# Designing a nanobody against SdhE

The target is the FAD assembly factor SdhE from Hydrogenovibrio, or possibly one domain of it. The modelled site covers its last helix, the tail that follows, and parts of neighboring helices.

Target sequence: MYQLLTPTWQILTEELQRKALANACRRGNAETEVLLKPYVSQLKNEDERILFARLLEQEDQALFEWMMDEMQAPDEFRELIRNIRRHYLQVEGSF

Starting nanobody: QVQLQESGGGLVQAGGSLRLTCALSERSSDLVKLGWFRQPPGKEREFVASLYYDNGRTHYTDSVKGRFTISRDNAENTLYLQMNSLKTEDTAVYYCAAKLLDSGSPTEGEIYWGQGTQVTVSS

Predicted structure:
Amino acid sequence: MYQLLTPTWQILTEELQRKALANACRRGNAETEVLLKPYVSQLKNEDERILFARLLEQEDQALFEWMMDEMQAPDEFRELIRNIRRHYLQVEGSF
Amino acid sequence: QVQLQESGGGLVQAGGSLRLTCALSERSSDLVKLGWFRQPPGKEREFVASLYYDNGRTHYTDSVKGRFTISRDNAENTLYLQMNSLKTEDTAVYYCAAKLLDSGSPTEGEIYWGQGTQVTVSS
């Protein structure tokens, strides 16, 4: 759906990279956005932002299915998806 | 499945201190956060303190702030509650809890409980 890792990406500031990532979290379903968007603030370095960008470049239906069941995701994304889910559960809901 | 076992409870005079320990049966990459709850006599179980798995950030209920400290030893797979300046109203069964990722739902967690340890604070 999105193309984030273009030649322009490398000249963006960290702030602009985060804005591009946050915008790309807006997908065709609310469940995906509610999980993904809060995680942007947790990305600490360029490598993490690039991996998150690669996840966001995937098609909407695939991303939706992987967020529901990370075992369906390519190996490279599984730990990231688990961390996204963990972050959501730490800050949302009771205990 | 992770199992939790509390220890360190007992009888202590007001103003005293106790350190509760919670042993987790295994390490889990599914951990979200760890915590302590308590159930005073005749009351519902209530939140005491929590600790985030990822960054160690802590949260305390108001009545224990400044007196209780939650901490964790990653090498020992153990959660602690240091309780200082104890008051009679701290008398309760104390439970440790672990919130884990639920494989069936990305927006819900699963909570595991220990069996509890009695803390009694006498005046």

Every structure here is a prediction, and every binding outcome is computed from those structures rather than measured. Residues are numbered sequentially along each chain, not by an antibody scheme. Each trial mutates the template, meaning the best nanobody so far, which changes only where stated.

## CDR2 and CDR1 along the last helix

What does D54E do in CDR2, where Asp54 forms a salt bridge with target Arg86? It is predicted to improve binding and enters the template. Glu54 trades the salt bridge for hydrogen bonds to target His87 and Gln90. Its extra methylene probably lets the same charge reach better-placed partners.

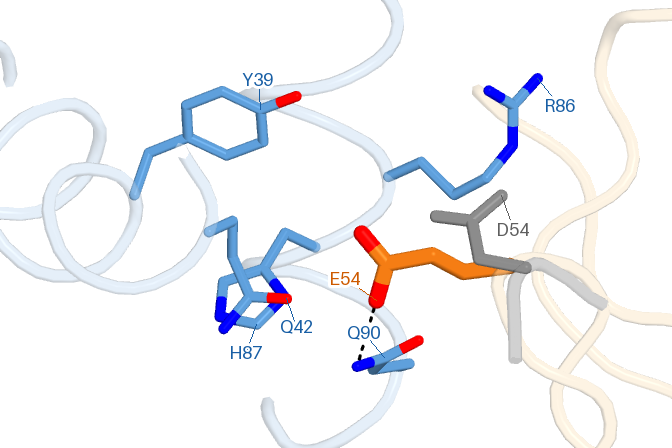
D54E is shown with the old side chain in gray, the new one in orange, and target residues, including Arg86, His87 and Gln90, in blue. Dashes in these pictures mark polar contacts in a single prediction; some don't hold up in repeat predictions, and the text doesn't count them.

How does S29L fare, given that Ser29 in CDR1 hydrogen-bonds to target Arg82 and Arg86? Predicted binding is essentially unchanged. Leucine keeps the backbone bonds to both arginines, so the lost side-chain bond to Arg82 seems dispensable.

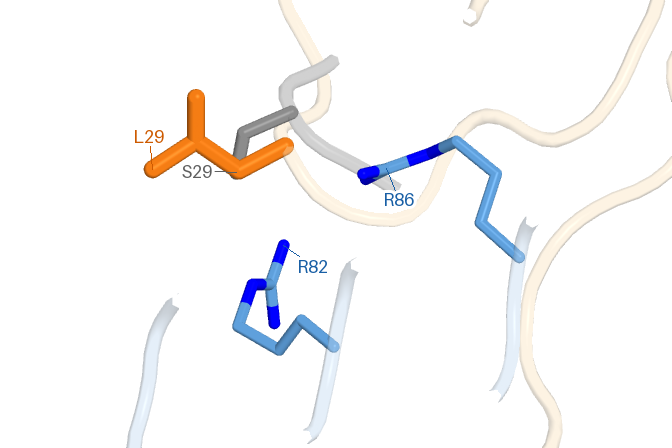
S29L appears beside target Arg82 and Arg86.

## CDR3 and CDR1 across the helices

What follows from S103T, at a CDR3 serine that only grazes target Met68 and Arg85? The mutation is computed to be unfavorable. Threonine grazes the same residues, and the contacts do not explain the decline.

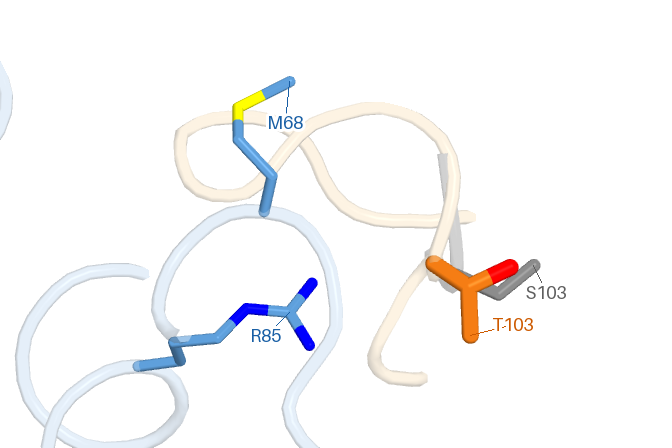
S103T is drawn with target Met68 and Arg85.

Leu31 meets target Arg86 through a backbone hydrogen bond, so what does L31I do? It is predicted to impair binding greatly. That bond survives, but binder Lys33, Tyr53 and Glu54 each lose an interaction. Branching closer to the backbone may disturb how CDR1 supports its neighbors.

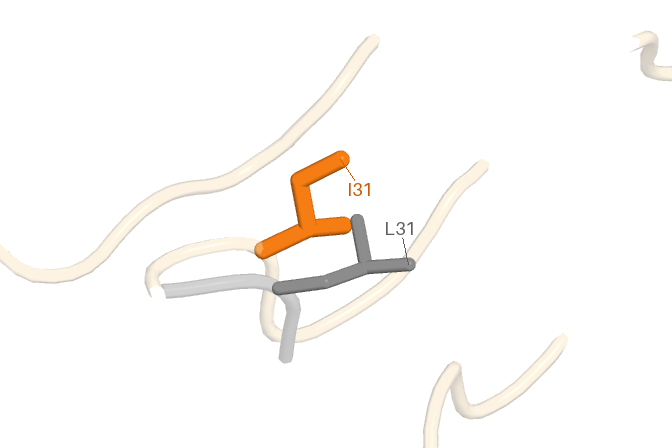
L31I is shown with no target residue near enough to draw.

What happens with D30S and D102Q, where Asp30 forms a salt bridge with target Arg82 and Asp102 a backbone bond with target Arg85? Computed binding stays about level. The salt bridge goes, as do the bonds from binder Ser29 to that arginine, while Gln102 keeps the backbone bond. Neither acid appears essential, though opposing effects could cancel.

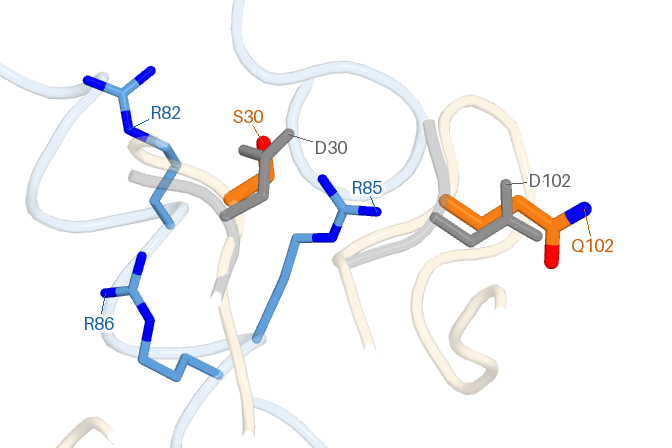
D30S and D102Q appear with target Arg82, Arg85 and Arg86.

How does T107D affect the spot where Thr107 rests against target Leu35 and Tyr88? It is computed to be strongly unfavorable. Aspartate merely skims target Tyr88 and Leu89, probably because a charged group is poorly suited to this hydrophobic patch.

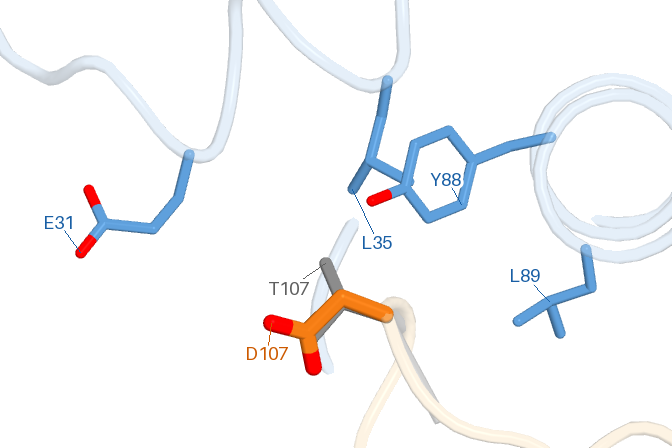
T107D is shown among target Glu31, Leu35, Tyr88 and Leu89.

What about S29W with L31F, where both original residues bond through the backbone to target Arg86, and Ser29 also to Arg82? The pair is predicted to impair binding. Trp29 leaves target Arg82 for Glu79, and binder Glu54 loses its bonds to target His87 and Gln90. The bulky rings may shift the loops, though neither mutation can be singled out.

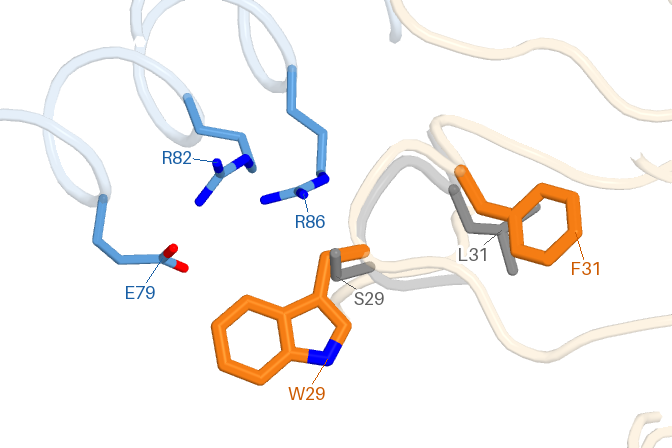
S29W and L31F are drawn with target Glu79, Arg82 and Arg86.

## The tail and the flanking helices

Lys99 bonds to the target backbone at Leu89, Glu92 and Ser94, while Pro106 lies against target Leu35, Met67, Met68 and Arg85. What do K99L and P106L do together? They are computed to be highly unfavorable. Leu99 contacts target Gly93 and Phe95 without those bonds, and Leu106 reaches target Phe64 as binder Thr107 loses target Leu35. Removing the lysine's amino group is a plausible cause, as is loosening a loop that proline stiffens.

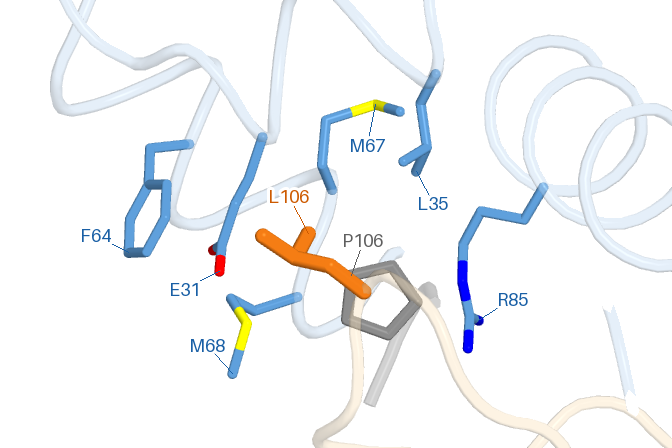
P106L appears with target residues including Leu35, Phe64, Met67 and Met68.

How do A98I and D102Q fare, with Ala98 at the fringe of target Phe95 and Asp102 backbone-bonded to target Arg85? They are predicted to impair binding. Both positions keep their contacts, but binder Lys33 and Lys99 each lose a bond to the tail. The larger isoleucine might nudge these lysines, although its effect is not isolated.

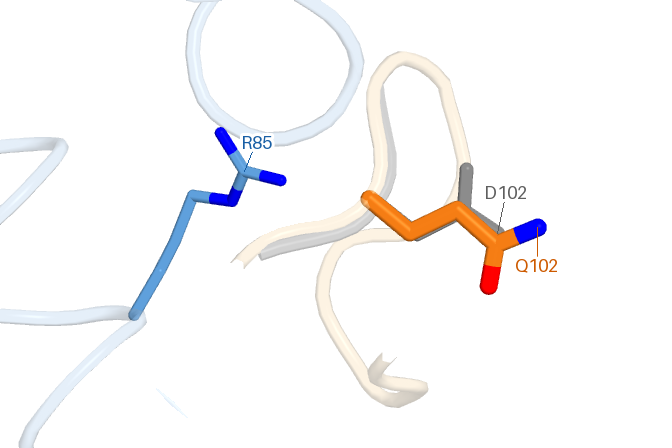
D102Q is shown next to target Arg85.

What comes of D30G and S105V, where Asp30 pairs with target Arg82 and Ser105 brushes target Arg85? The prediction hardly moves. The salt bridge disappears, while binder Val105 and Pro106 gain backbone bonds to target Arg85. Gains and losses may balance.

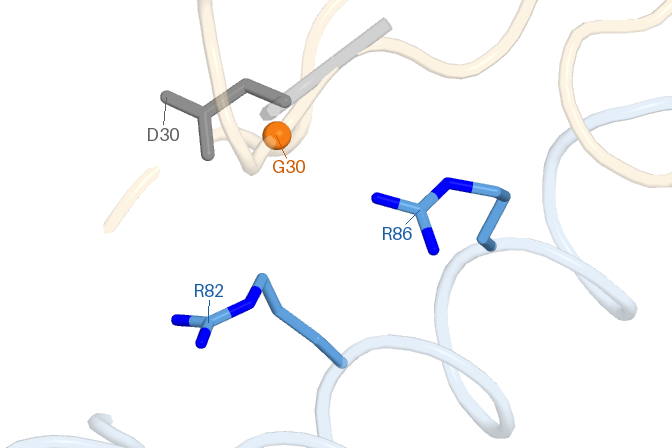
D30G is drawn with target Arg82 and Arg86.

And D30E with G35P, which alter that same salt-bridging aspartate and a glycine lightly touching target Phe95? This combination is predicted to impair binding severely. Glu30 makes no salt bridge, and Pro35 presses against target Phe95. Since other trials tolerate losing the bridge, a likelier explanation is that proline distorts the strand beneath the interface.

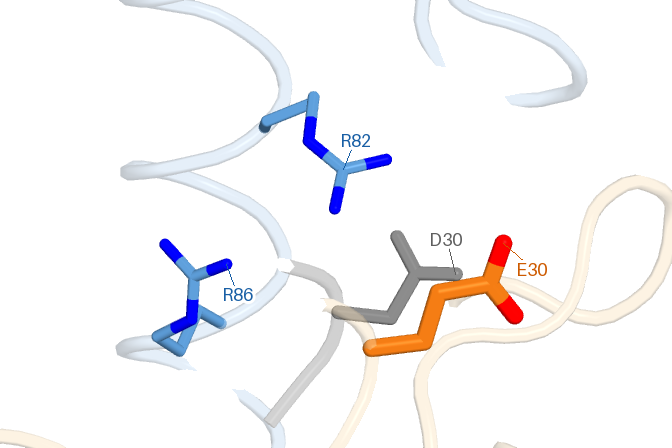
D30E appears near target Arg82 and Arg86.

What results from D30S and N55D, replacing the partner of target Arg82 and an asparagine with no stable target contact? The pair is computed to be favorable, and both mutations join the template. Ser30 sits loosely by target Glu70, Arg82 and Arg86, and Asp55 still has no lasting partner. The contacts leave the gain unexplained, and neither mutation can take sole credit.

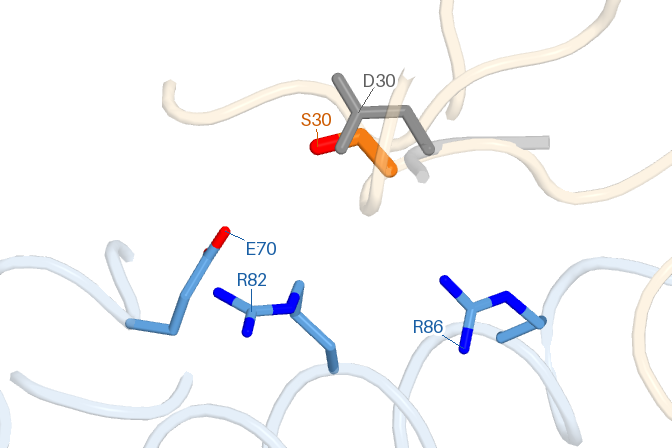
D30S is shown with target Glu70, Arg82 and Arg86.

Lys33 bonds to the target backbone at Gln90 and Phe95, and Leu101 leans on target Arg82 and Arg85. How does the template respond to K33L and L101R? They are predicted to impair binding sharply, and the nanobody can no longer be placed reliably. Lost hydrogen bonds, repulsion between arginines, or both could be responsible.

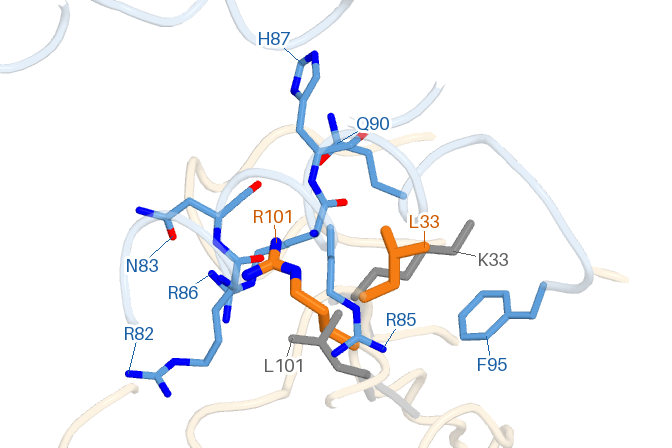
K33L and L101R are overlaid on the template's pose, near target Arg82, Arg85, Gln90 and Phe95.

What does K99W do to the lysine that bonds to the tail's backbone and lies against target Leu89 and Phe95? The computed effect is very unfavorable, with no trustworthy binding arrangement. Like leucine, tryptophan cannot supply several hydrogen bonds from one flexible tip, which is probably what this position needs.

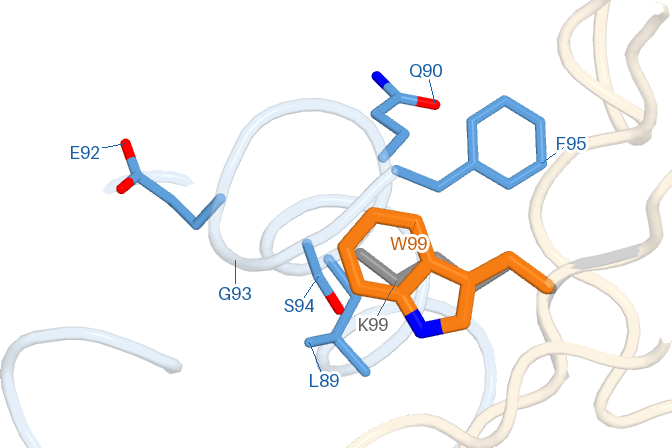
K99W is overlaid on the template's pose, among target Leu89, Glu92, Ser94 and Phe95.

## The CDR3 tip and the central contacts

What happens when D102Q accompanies S103T, with Asp102 backbone-bonded to target Arg85 and Ser103 just reaching target Met68, Asp69 and Arg85? Together they are predicted to improve binding, and the template takes both. Gln102 keeps its bond, Thr103 settles against target Asp69, and binder Gly104 gains a backbone-to-backbone bond with target Met68. The loop tip may sit better this way. S103T alone is computed to be unfavorable on the earlier template, so its effect may depend on Gln102 or the intervening mutations.

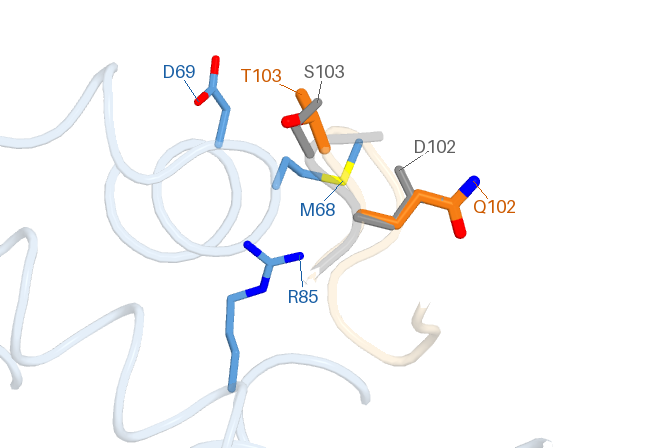
D102Q and S103T appear with target Met68, Asp69 and Arg85.

How do V32A and L34F fare, where Val32 nestles among target Arg86, Leu89 and Gln90 and Leu34 scarcely reaches target Phe95? They are computed to be markedly unfavorable. Ala32 retains only faint contact, Phe34 adds none, and binder Glu54 loses target His87. A gap left by valine or crowding by phenylalanine could account for this.

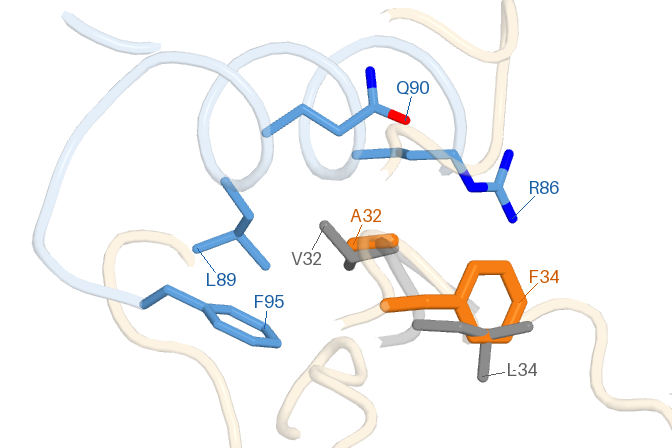
V32A and L34F are drawn with target Arg86, Leu89, Gln90 and Phe95.

What is the effect of L101H and P106S, with Leu101 against target Arg82 and Arg85 and Pro106 against target Met67 and Met68? The pair is predicted to impair binding greatly, leaving the bound position uncertain. Both swap a nonpolar side chain for a more polar one, which may undermine CDR3 packing.

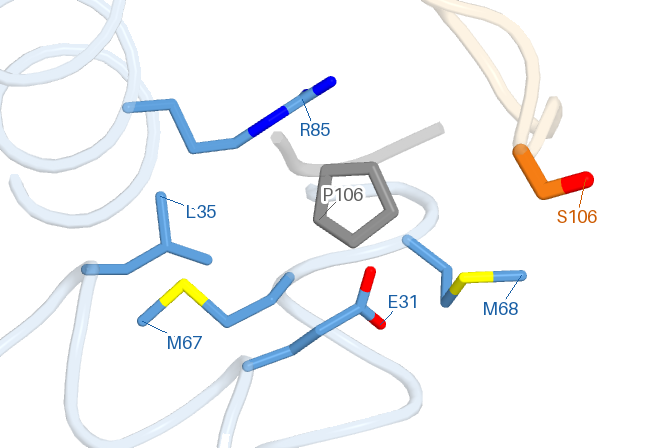
P106S is overlaid on the template's pose, near target Leu35, Met67 and Met68.

What do K33A and Y53R do, given that Lys33 bonds to target Gln90 and Phe95 and Tyr53 rests on target Arg86? They are computed to be unfavorable. Ala33 still touches target Phe95 but makes neither bond, and Arg53 brings a positive charge close to target Arg86. Either change could contribute.

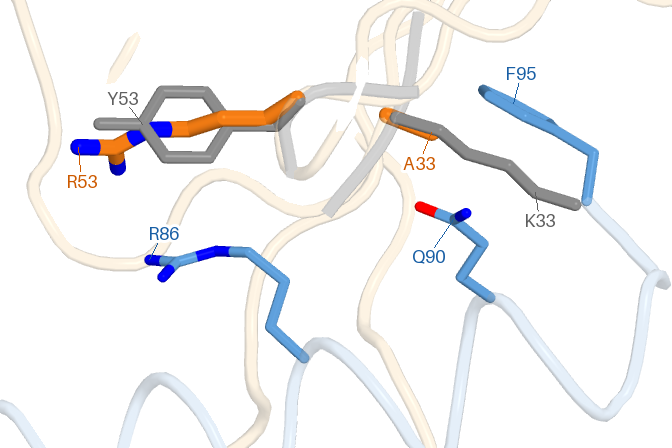
K33A and Y53R appear with target Arg86, Gln90 and Phe95.

## The whole interface

The best design carries D30S, D54E, N55D, D102Q and S103T. Together these are predicted to improve binding greatly over the start, with a confidently modelled interface.

Final nanobody: QVQLQESGGGLVQAGGSLRLTCALSERSSSLVKLGWFRQPPGKEREFVASLYYEDGRTHYTDSVKGRFTISRDNAENTLYLQMNSLKTEDTAVYYCAAKLLQTGSPTEGEIYWGQGTQVTVSS

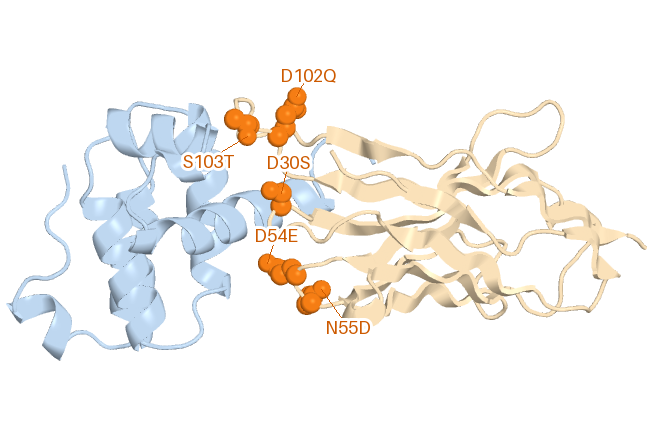
The final complex shows the target in pale blue, the nanobody in pale orange, and side chains that differ from the start as orange spheres.

At the target's tail, the predictions favor lysines at binder positions 33 and 99 to bond with the backbone, while binder Phe37, Ala97 and Ile111 surround target Phe95. Along the last helix, they favor binder Glu54 for hydrogen bonding, nonpolar Val32 and Leu101 for packing, and Leu31, probably for loop shape. Binder Tyr52 and Tyr53 add aromatic contact. At the CDR3 tip, they favor Gln102 and Thr103 together, Pro106 against the target's methionines, and uncharged Thr107 against target Leu35 and Tyr88.

Binder positions 29 and 30 appear more forgiving, and neither starting salt bridge is required. The predictions disfavor an acid at 107, isoleucine at 31, and hydrophobic replacements for Lys99. Less certainly, because the evidence comes from paired mutations, they also disfavor removing Lys33, placing arginines beside the target's own, weakening nonpolar contacts, and adding bulk or proline at the bases of the loops.